Interviewer: The target is the DUF7344 domain-containing protein from Halobacterium jilantaiense.

Target sequence: MKLVVCVLKYRMDDTLFTALADENRRRLLTLLATASDGDPPVRVPEDLLVSTPTSPETAVRLHHVHLPKLAAMGYVEWDPDSGTVRRGPAFEDLLPLLTVIHEHETAAGD

Starting binder: NDREEFYKALLSDYLLMEAFIEYFKILFKEAAKDPELRKEAKKFFRDHIENFAKEMEEHVESEGEEKMYNEFKDKLEEFIEKYIDKEEEN

Computed backbone of the complex, before any changes:
Amino acid sequence: MKLVVCVLKYRMDDTLFTALADENRRRLLTLLATASDGDPPVRVPEDLLVSTPTSPETAVRLHHVHLPKLAAMGYVEWDPDSGTVRRGPAFEDLLPLLTVIHEHETAAGD
Amino acid sequence: NDREEFYKALLSDYLLMEAFIEYFKILFKEAAKDPELRKEAKKFFRDHIENFAKEMEEHVESEGEEKMYNEFKDKLEEFIEKYIDKEEEN
């Protein structure tokens, strides 16, 4: 099996695309991507409210749908009791596509 | 759902669609940097794009989604012509 095909299949994985399909999952992941090493863990929903209004329905779905999904995929480590979120062991796999999406969204939005 | 959620997102979000096409370009350029791997990378992307477009078409349900799919398909064909097929000549 050719190395280049393995790398391309890995970077075009269904799990990666699924994780990034939802706008609110992308907002959370972008916040994690911009956090510095010395920063405290991201708090959900509190830290998402700083940059963009988050509806109560969205906050409920973050807790009950999005965070469990992202944690199961290995992209985040989530403590539901404290509401804190950190990067998971597979988090860096997201960065190439997430960065491109974020750049397009910020270039279009003001 | 496997990739279905992502296909539906691409069919309804123009910025996401544009970003995804840019992602393909970035991945191809990185894979094609090594001349010994370039032919294989071109084959992979041509085959993958065809399959991706075929699967995405299967999730088109509305007239608005059909218009978005046609836009996506046009952009993919442009990518193939400019980067995959044309780079082979040079």

Designer: Every structure and every effect on binding we discuss is predicted by computer, not measured.

Interviewer: Is predicted binding tighter or looser after F20H/E22D in the binder's second helix?

Designer: Much looser. In the starting design, Phe20 rests against the target's Phe17, and Glu22 lies along its Val100 and His104. The variant has no reliable placement on the target. A polar histidine may suit the phenyl ring poorly, and aspartate has less reach than glutamate, but either mutation could be responsible. The starting design remains the running best.

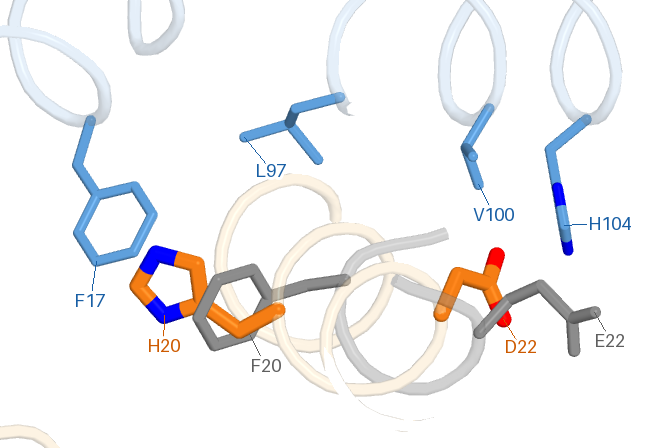
F20H/E22D, laid onto the earlier design's pose near target Phe17, Val100 and His104, with old side chains gray, new ones orange and target residues blue. Throughout, dashed lines are the polar contacts of just the one model drawn; the description keeps to bonds found in a majority of the models.

Interviewer: Is the interaction likely to be reinforced by E5K/E18F?

Designer: No, likely badly undermined. Glu5, in the binder's first helix, touches target Ala21 and forms a salt bridge with Arg25, despite the acidic Asp22 nearby. Glu18, in the second helix, only grazes target His104. With both replaced, the binding position is uncertain. Lysine facing arginine is a plausible cause, though the bulky new phenylalanine could contribute.

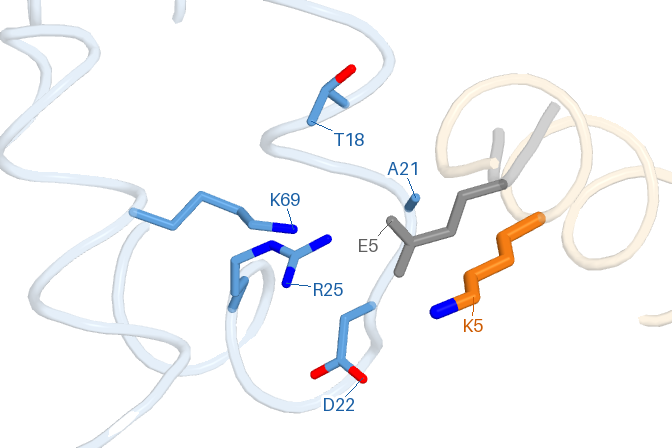
E5K beside target Ala21, Asp22, Arg25 and Lys69.

Interviewer: Is modelled binding worse or better with I26Q?

Designer: Neither; about the same. Isoleucine at this second-helix position just brushes target Val100, and so does glutamine. Such a marginal contact apparently needs no hydrophobic side chain.

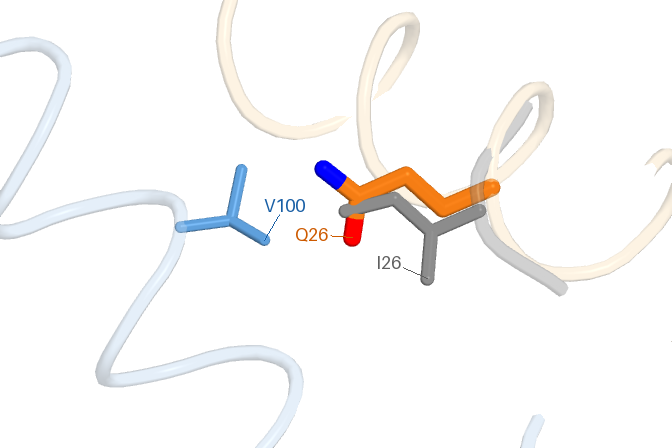
I26Q next to target Val100.

Interviewer: Does H48L, in the third helix, tighten or loosen predicted binding?

Designer: Neither, really. Leucine sits against target Met12 as histidine does. Elsewhere, the binder's Phe44 and Phe45 lose touch with Met12, while its Phe20 picks up target Leu97. A greasier neighbour for the methionine brings no net gain.

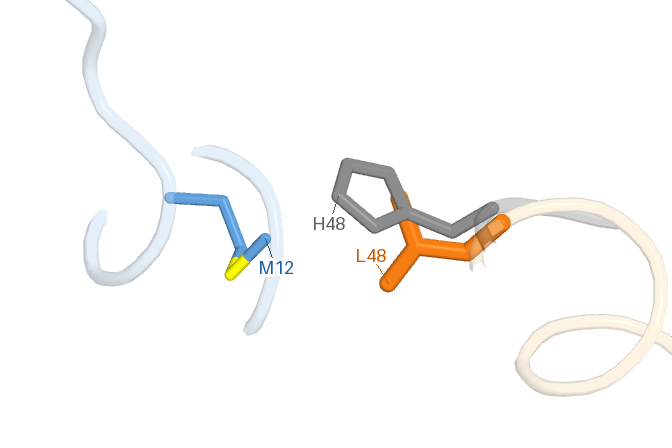
H48L beside target Met12.

Interviewer: Is F6M/Y23L likely to reinforce the interaction?

Designer: No, it likely weakens it severely. Phe6, in the binder's first helix, covers target Phe17 and Ala21. Tyr23, in the second, lies against target Pro96 and Leu97 and hydrogen bonds to the backbone of Arg11. The variant finds no dependable pose. Both replacements are hydrophobic, so ring shape or the tyrosine's hydroxyl may be what is missing, but I can't separate the mutations.

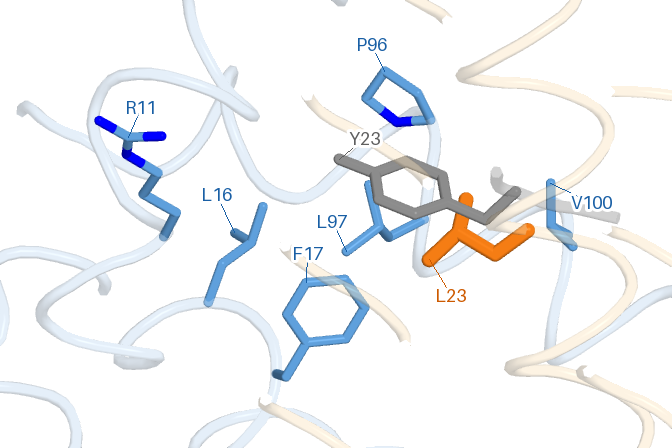
Y23L among target Arg11, Phe17, Pro96 and Leu97.

Interviewer: Is binding expected to be worse or better with L16Q/E22W?

Designer: Far worse. In the binder's second helix, Leu16 meets target Ile101, and Glu22 lies against Val100 and His104. The variant's placement is too uncertain to read contacts from. Glutamine puts a polar amide at a hydrophobic contact, and tryptophan may crowd its neighbours; either could explain it.

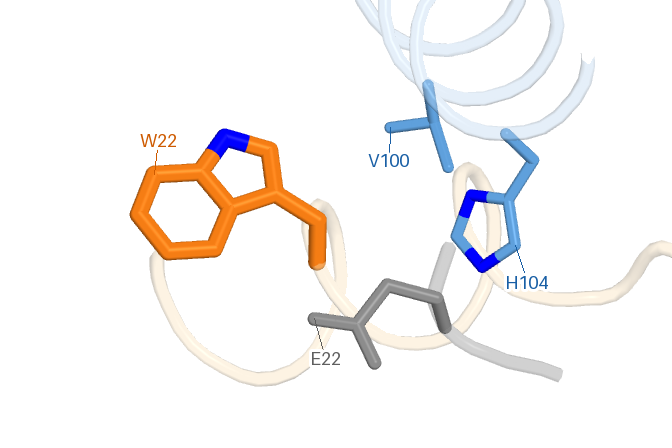
E22W, laid onto the earlier design's pose, with target Val100 and His104.

Interviewer: Tighter or looser predicted binding after E18D?

Designer: Little different. Aspartate skims target His104 just as glutamate does, so length seems unimportant at this edge of the second helix. Elsewhere, the binder's Asp2 comes up against target Asp14, a like charge. We still keep the starting design.

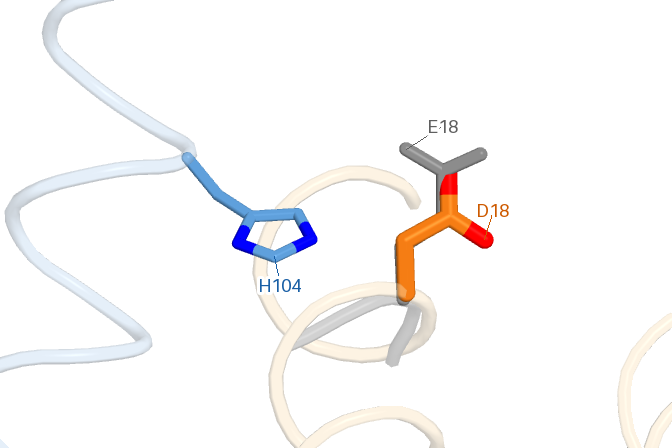
E18D near target His104.

Interviewer: Is the interaction likely to be strengthened by D2G/H48E?

Designer: Yes, likely strengthened. Position 2, at the start of the binder's first helix, hydrogen bonds to target Thr18 through its backbone, which glycine can still do. Glu48 takes over histidine's contact with target Met12, while the binder's Phe45 loses its own. Removing an acid near target Asp14 might help, but the contacts don't show why the pair wins or which mutation matters. Both are carried forward in the new running best.

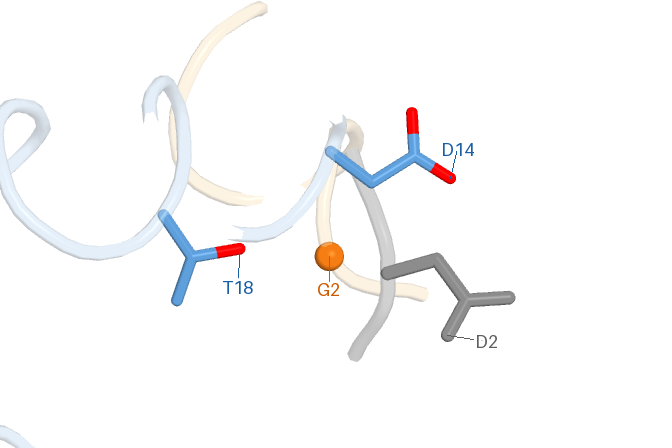
D2G with target Asp14 and Thr18.

Interviewer: On that background, is modelled binding worse or better with G2Y?

Designer: Essentially unchanged. Tyrosine keeps the backbone hydrogen bond to target Thr18 and adds contact with Asp14, to no evident benefit. The backbone seems to do the work here, and Gly2 stays.

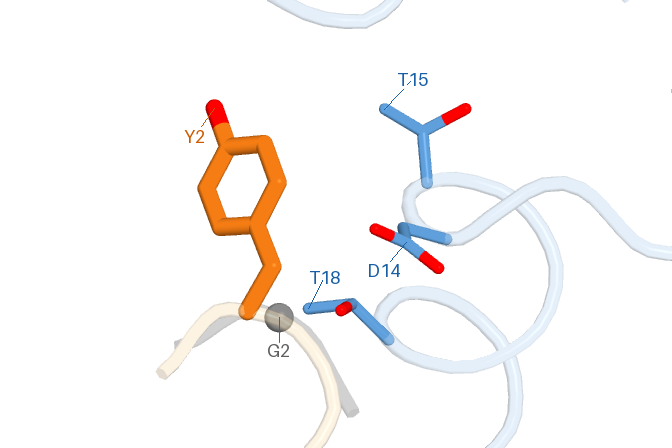
G2Y near target Asp14, Thr15 and Thr18.

Interviewer: Does F24Y make predicted binding tighter or looser?

Designer: Neither, really. Both rings lie against target Met12 from the second helix, so the added hydroxyl appears tolerated. The binder's Phe45 regains Met12, and its Glu40 slips away from target Val4.

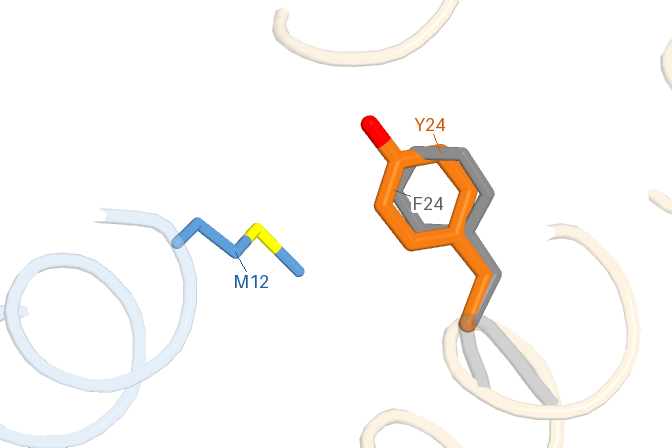
F24Y against target Met12.

Interviewer: Is D13Q/E40N likely to reinforce the interaction?

Designer: No, it likely leaves it as is. Asp13, in the loop between the binder's first and second helices, forms a salt bridge with target Arg26 but sits near the acidic Glu105. Glutamine instead hydrogen bonds to Arg26 and the backbone of target Ala21, perhaps an even trade. In the third helix, Asn40 touches target Met1, whereas Glu40 lies along Val4 and Val5.

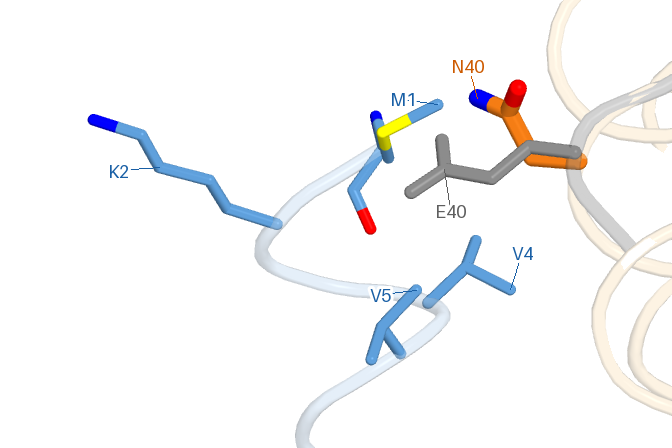
E40N near target Met1, Lys2, Val4 and Val5.

Interviewer: Is binding expected to be worse or better with E40D alone?

Designer: Neither. Like asparagine, aspartate gives up the target's Val4 and Val5 for Met1. With or without the charge, a shorter side chain seems acceptable, so the running best stands.

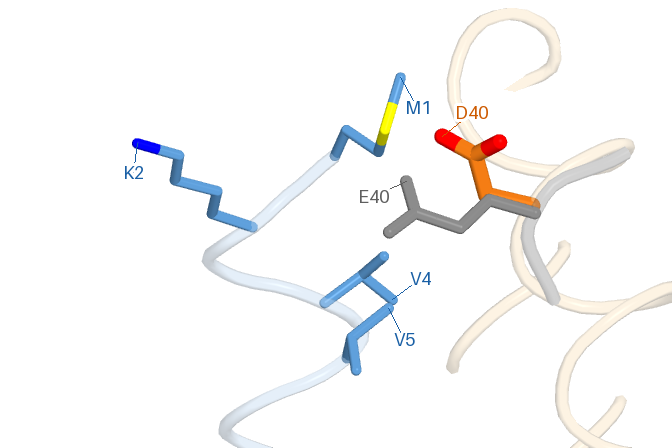
E40D near target Met1, Lys2, Val4 and Val5.

Interviewer: Tighter or looser in the prediction after L16P?

Designer: Looser. Leucine contacts target Ile101, while proline meets His104 instead. The binder's Leu15 shifts from target Ala108 to Ile101, and its Asp13 moves away from Glu105 but loses the salt bridge to Arg26. Proline has no backbone amide hydrogen and little reach, so it probably rearranges the start of the second helix. Leu16 stays.

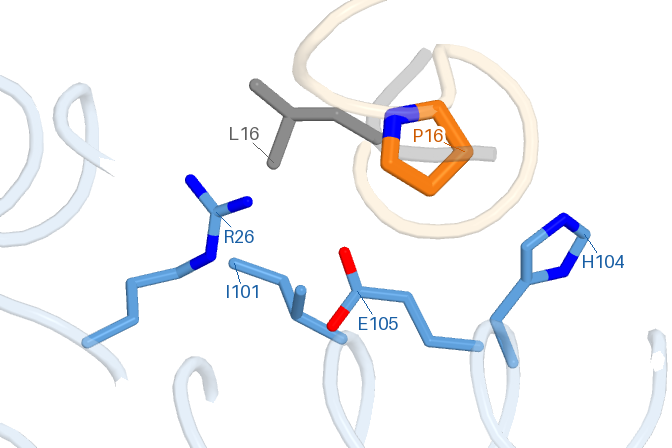
L16P with target Arg26, Ile101, His104 and Glu105.

Interviewer: Is the interaction likely to be reinforced by L15M/A31S?

Designer: No, likely much the same. Near the start of the second helix, methionine keeps leucine's contact with target Ala108. Toward the far end, serine keeps alanine's contact with target Leu8. Both are about the size of what they replace, which may be why little changes.

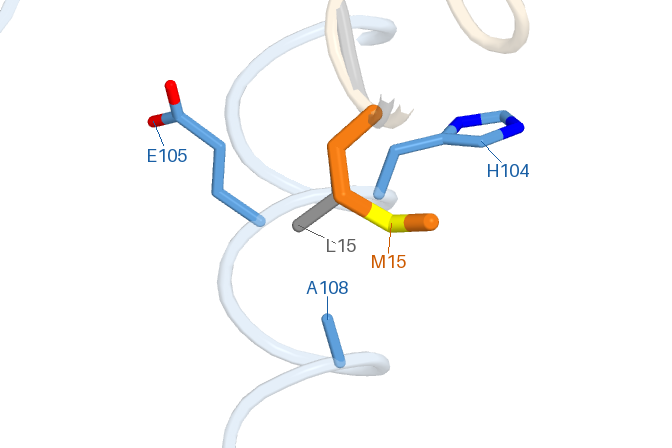
L15M beside target His104, Glu105 and Ala108.

Interviewer: Is modelled binding worse or better with Y23N?

Designer: Much worse. Asparagine still touches target Leu97, but loses Pro96 and the hydrogen bond to the Arg11 backbone. This mutation comes alone, so it pins the loss on position 23. Tyrosine's long, hydroxyl-tipped ring apparently spans a gap that asparagine can't, which also fits the poor result with leucine in F6M/Y23L. We keep the tyrosine.

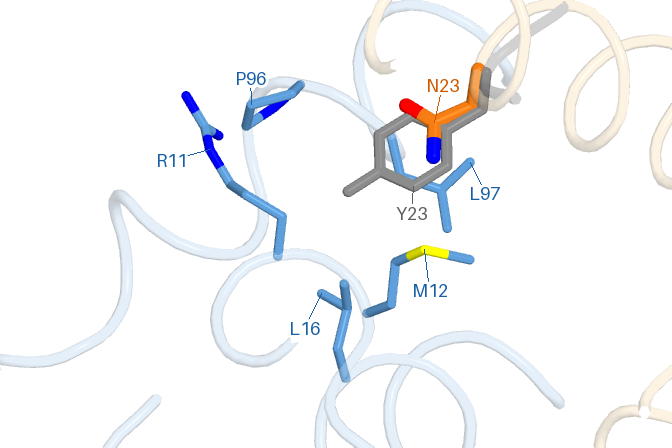
Y23N among target Arg11, Met12, Pro96 and Leu97.

Interviewer: Does F44P/F52N, in the third helix, tighten or loosen predicted binding?

Designer: Neither, really. Phe44 spreads over target Val5, Leu8, Lys9 and Met12, whereas proline reaches just Val4 and Val5. Position 52 only grazes target Phe17 either way. The binder's Phe20 and Tyr23 gain contact with Met12 and its Ala41 with Val4, which may compensate, although other contacts go, including a salt bridge from its Glu5 to target Lys69. The contacts don't fully explain why a proline within a helix costs so little.

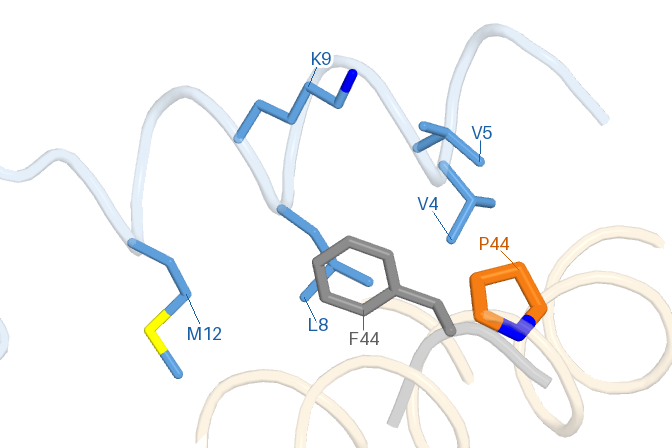
F44P with target Val4, Val5, Leu8, Lys9 and Met12.

Interviewer: Is E5D/A9V, in the first helix, likely to strengthen the interaction?

Designer: No, it likely weakens it. In the running best, Glu5 rests on target Ala21 and forms salt bridges with Arg25 and Lys69. Aspartate loses those bridges and hardly reaches Ala21. Valine keeps alanine's contact with Ala21. The shorter acid looks the likelier cause, but valine is bulkier and less suited to a helix, so it may share the blame. Neither is kept.

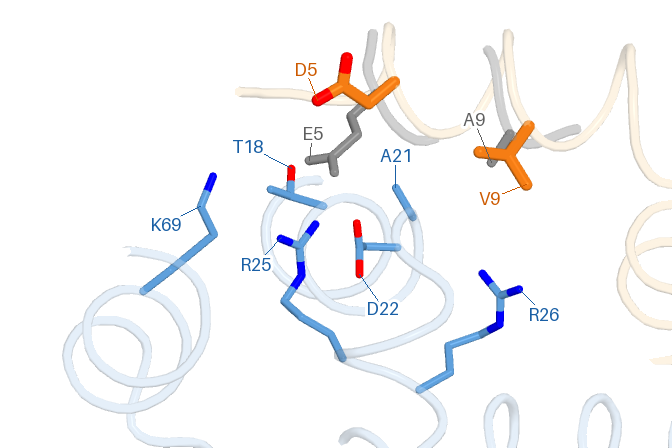
E5D/A9V facing target Ala21, Asp22, Arg25 and Lys69.

Interviewer: Is binding expected to be worse or better with R3M?

Designer: Better. Arg3, in the binder's first helix, forms a salt bridge with target Asp14 and a hydrogen bond to the backbone of Met12. Methionine gives up both but still lies against Asp14 and Phe17, and the binder's Phe45 regains Met12. My inference is that a flexible nonpolar chain suits the Phe17 surface and avoids the cost of stripping water from a charge. R3M joins D2G/H48E in the running best.

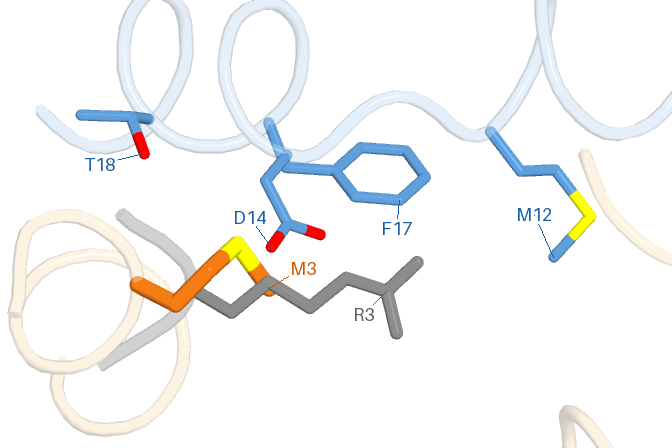
R3M beside target Met12, Asp14, Phe17 and Thr18.

Interviewer: Tighter or looser predicted binding after E4R/L15T?

Designer: Neither, really. Position 4, in the binder's first helix, makes no lasting target contact with either charge. Leu15 touches target Glu105 and Ala108, while threonine touches His104 and Glu105. That partly polar patch seems to accept a smaller, polar side chain. The running best is unchanged.

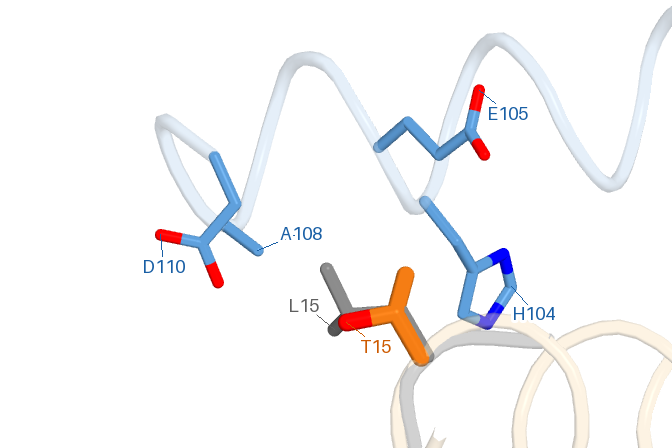
L15T near target His104, Glu105 and Ala108.

Interviewer: Which design comes out best overall?

Designer: The one carrying D2G/R3M/H48E. It is predicted to bind better than the starting design, with a confidently modelled interface.

Final binder: NGMEEFYKALLSDYLLMEAFIEYFKILFKEAAKDPELRKEAKKFFRDEIENFAKEMEEHVESEGEEKMYNEFKDKLEEFIEKYIDKEEEN

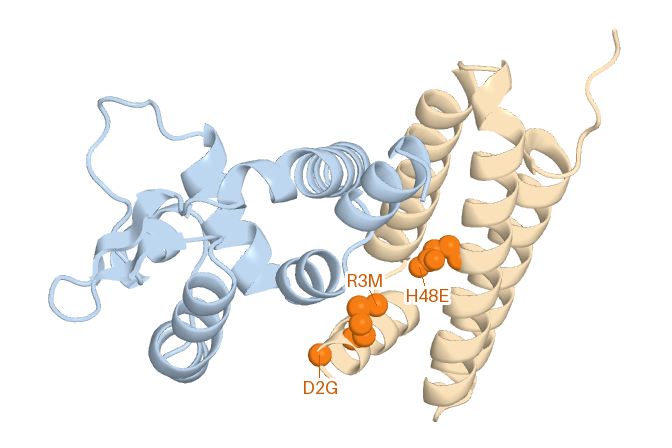
The final complex, with the target pale blue, the binder pale orange and the side chains that differ from the start as orange spheres.

Interviewer: What does this target want from a binder?

Designer: The predictions favor a largely hydrophobic face covering the target's Met12, Phe17 and Ala21 and its helix from Pro96 to His104. The clearest requirement is the binder's Tyr23, with a ring against target Pro96 and Leu97 and a hydrogen bond to the Arg11 backbone. At binder position 3, they favor methionine over arginine, even at the price of a salt bridge. They also favor leucine at 16, against target Ile101, and probably an acid at 5 long enough to reach target Arg25. Phe6, Ala9, Phe20 and Glu22 are worth keeping, though each is changed only alongside another mutation. Gly2 and Glu48 are favored as a pair.

Binder positions 2, 4, 13, 15, 18, 24, 26, 31, 40, 44, 48 and 52 tolerate the substitutions tried, and extra contact there need not improve predicted binding. The predictions argue against a small side chain at 23 and proline at 16. Less certainly, they argue against reversing or shortening the acid at 5, resizing Glu22, and putting polar groups at 16 or 20, where the target offers hydrophobic partners.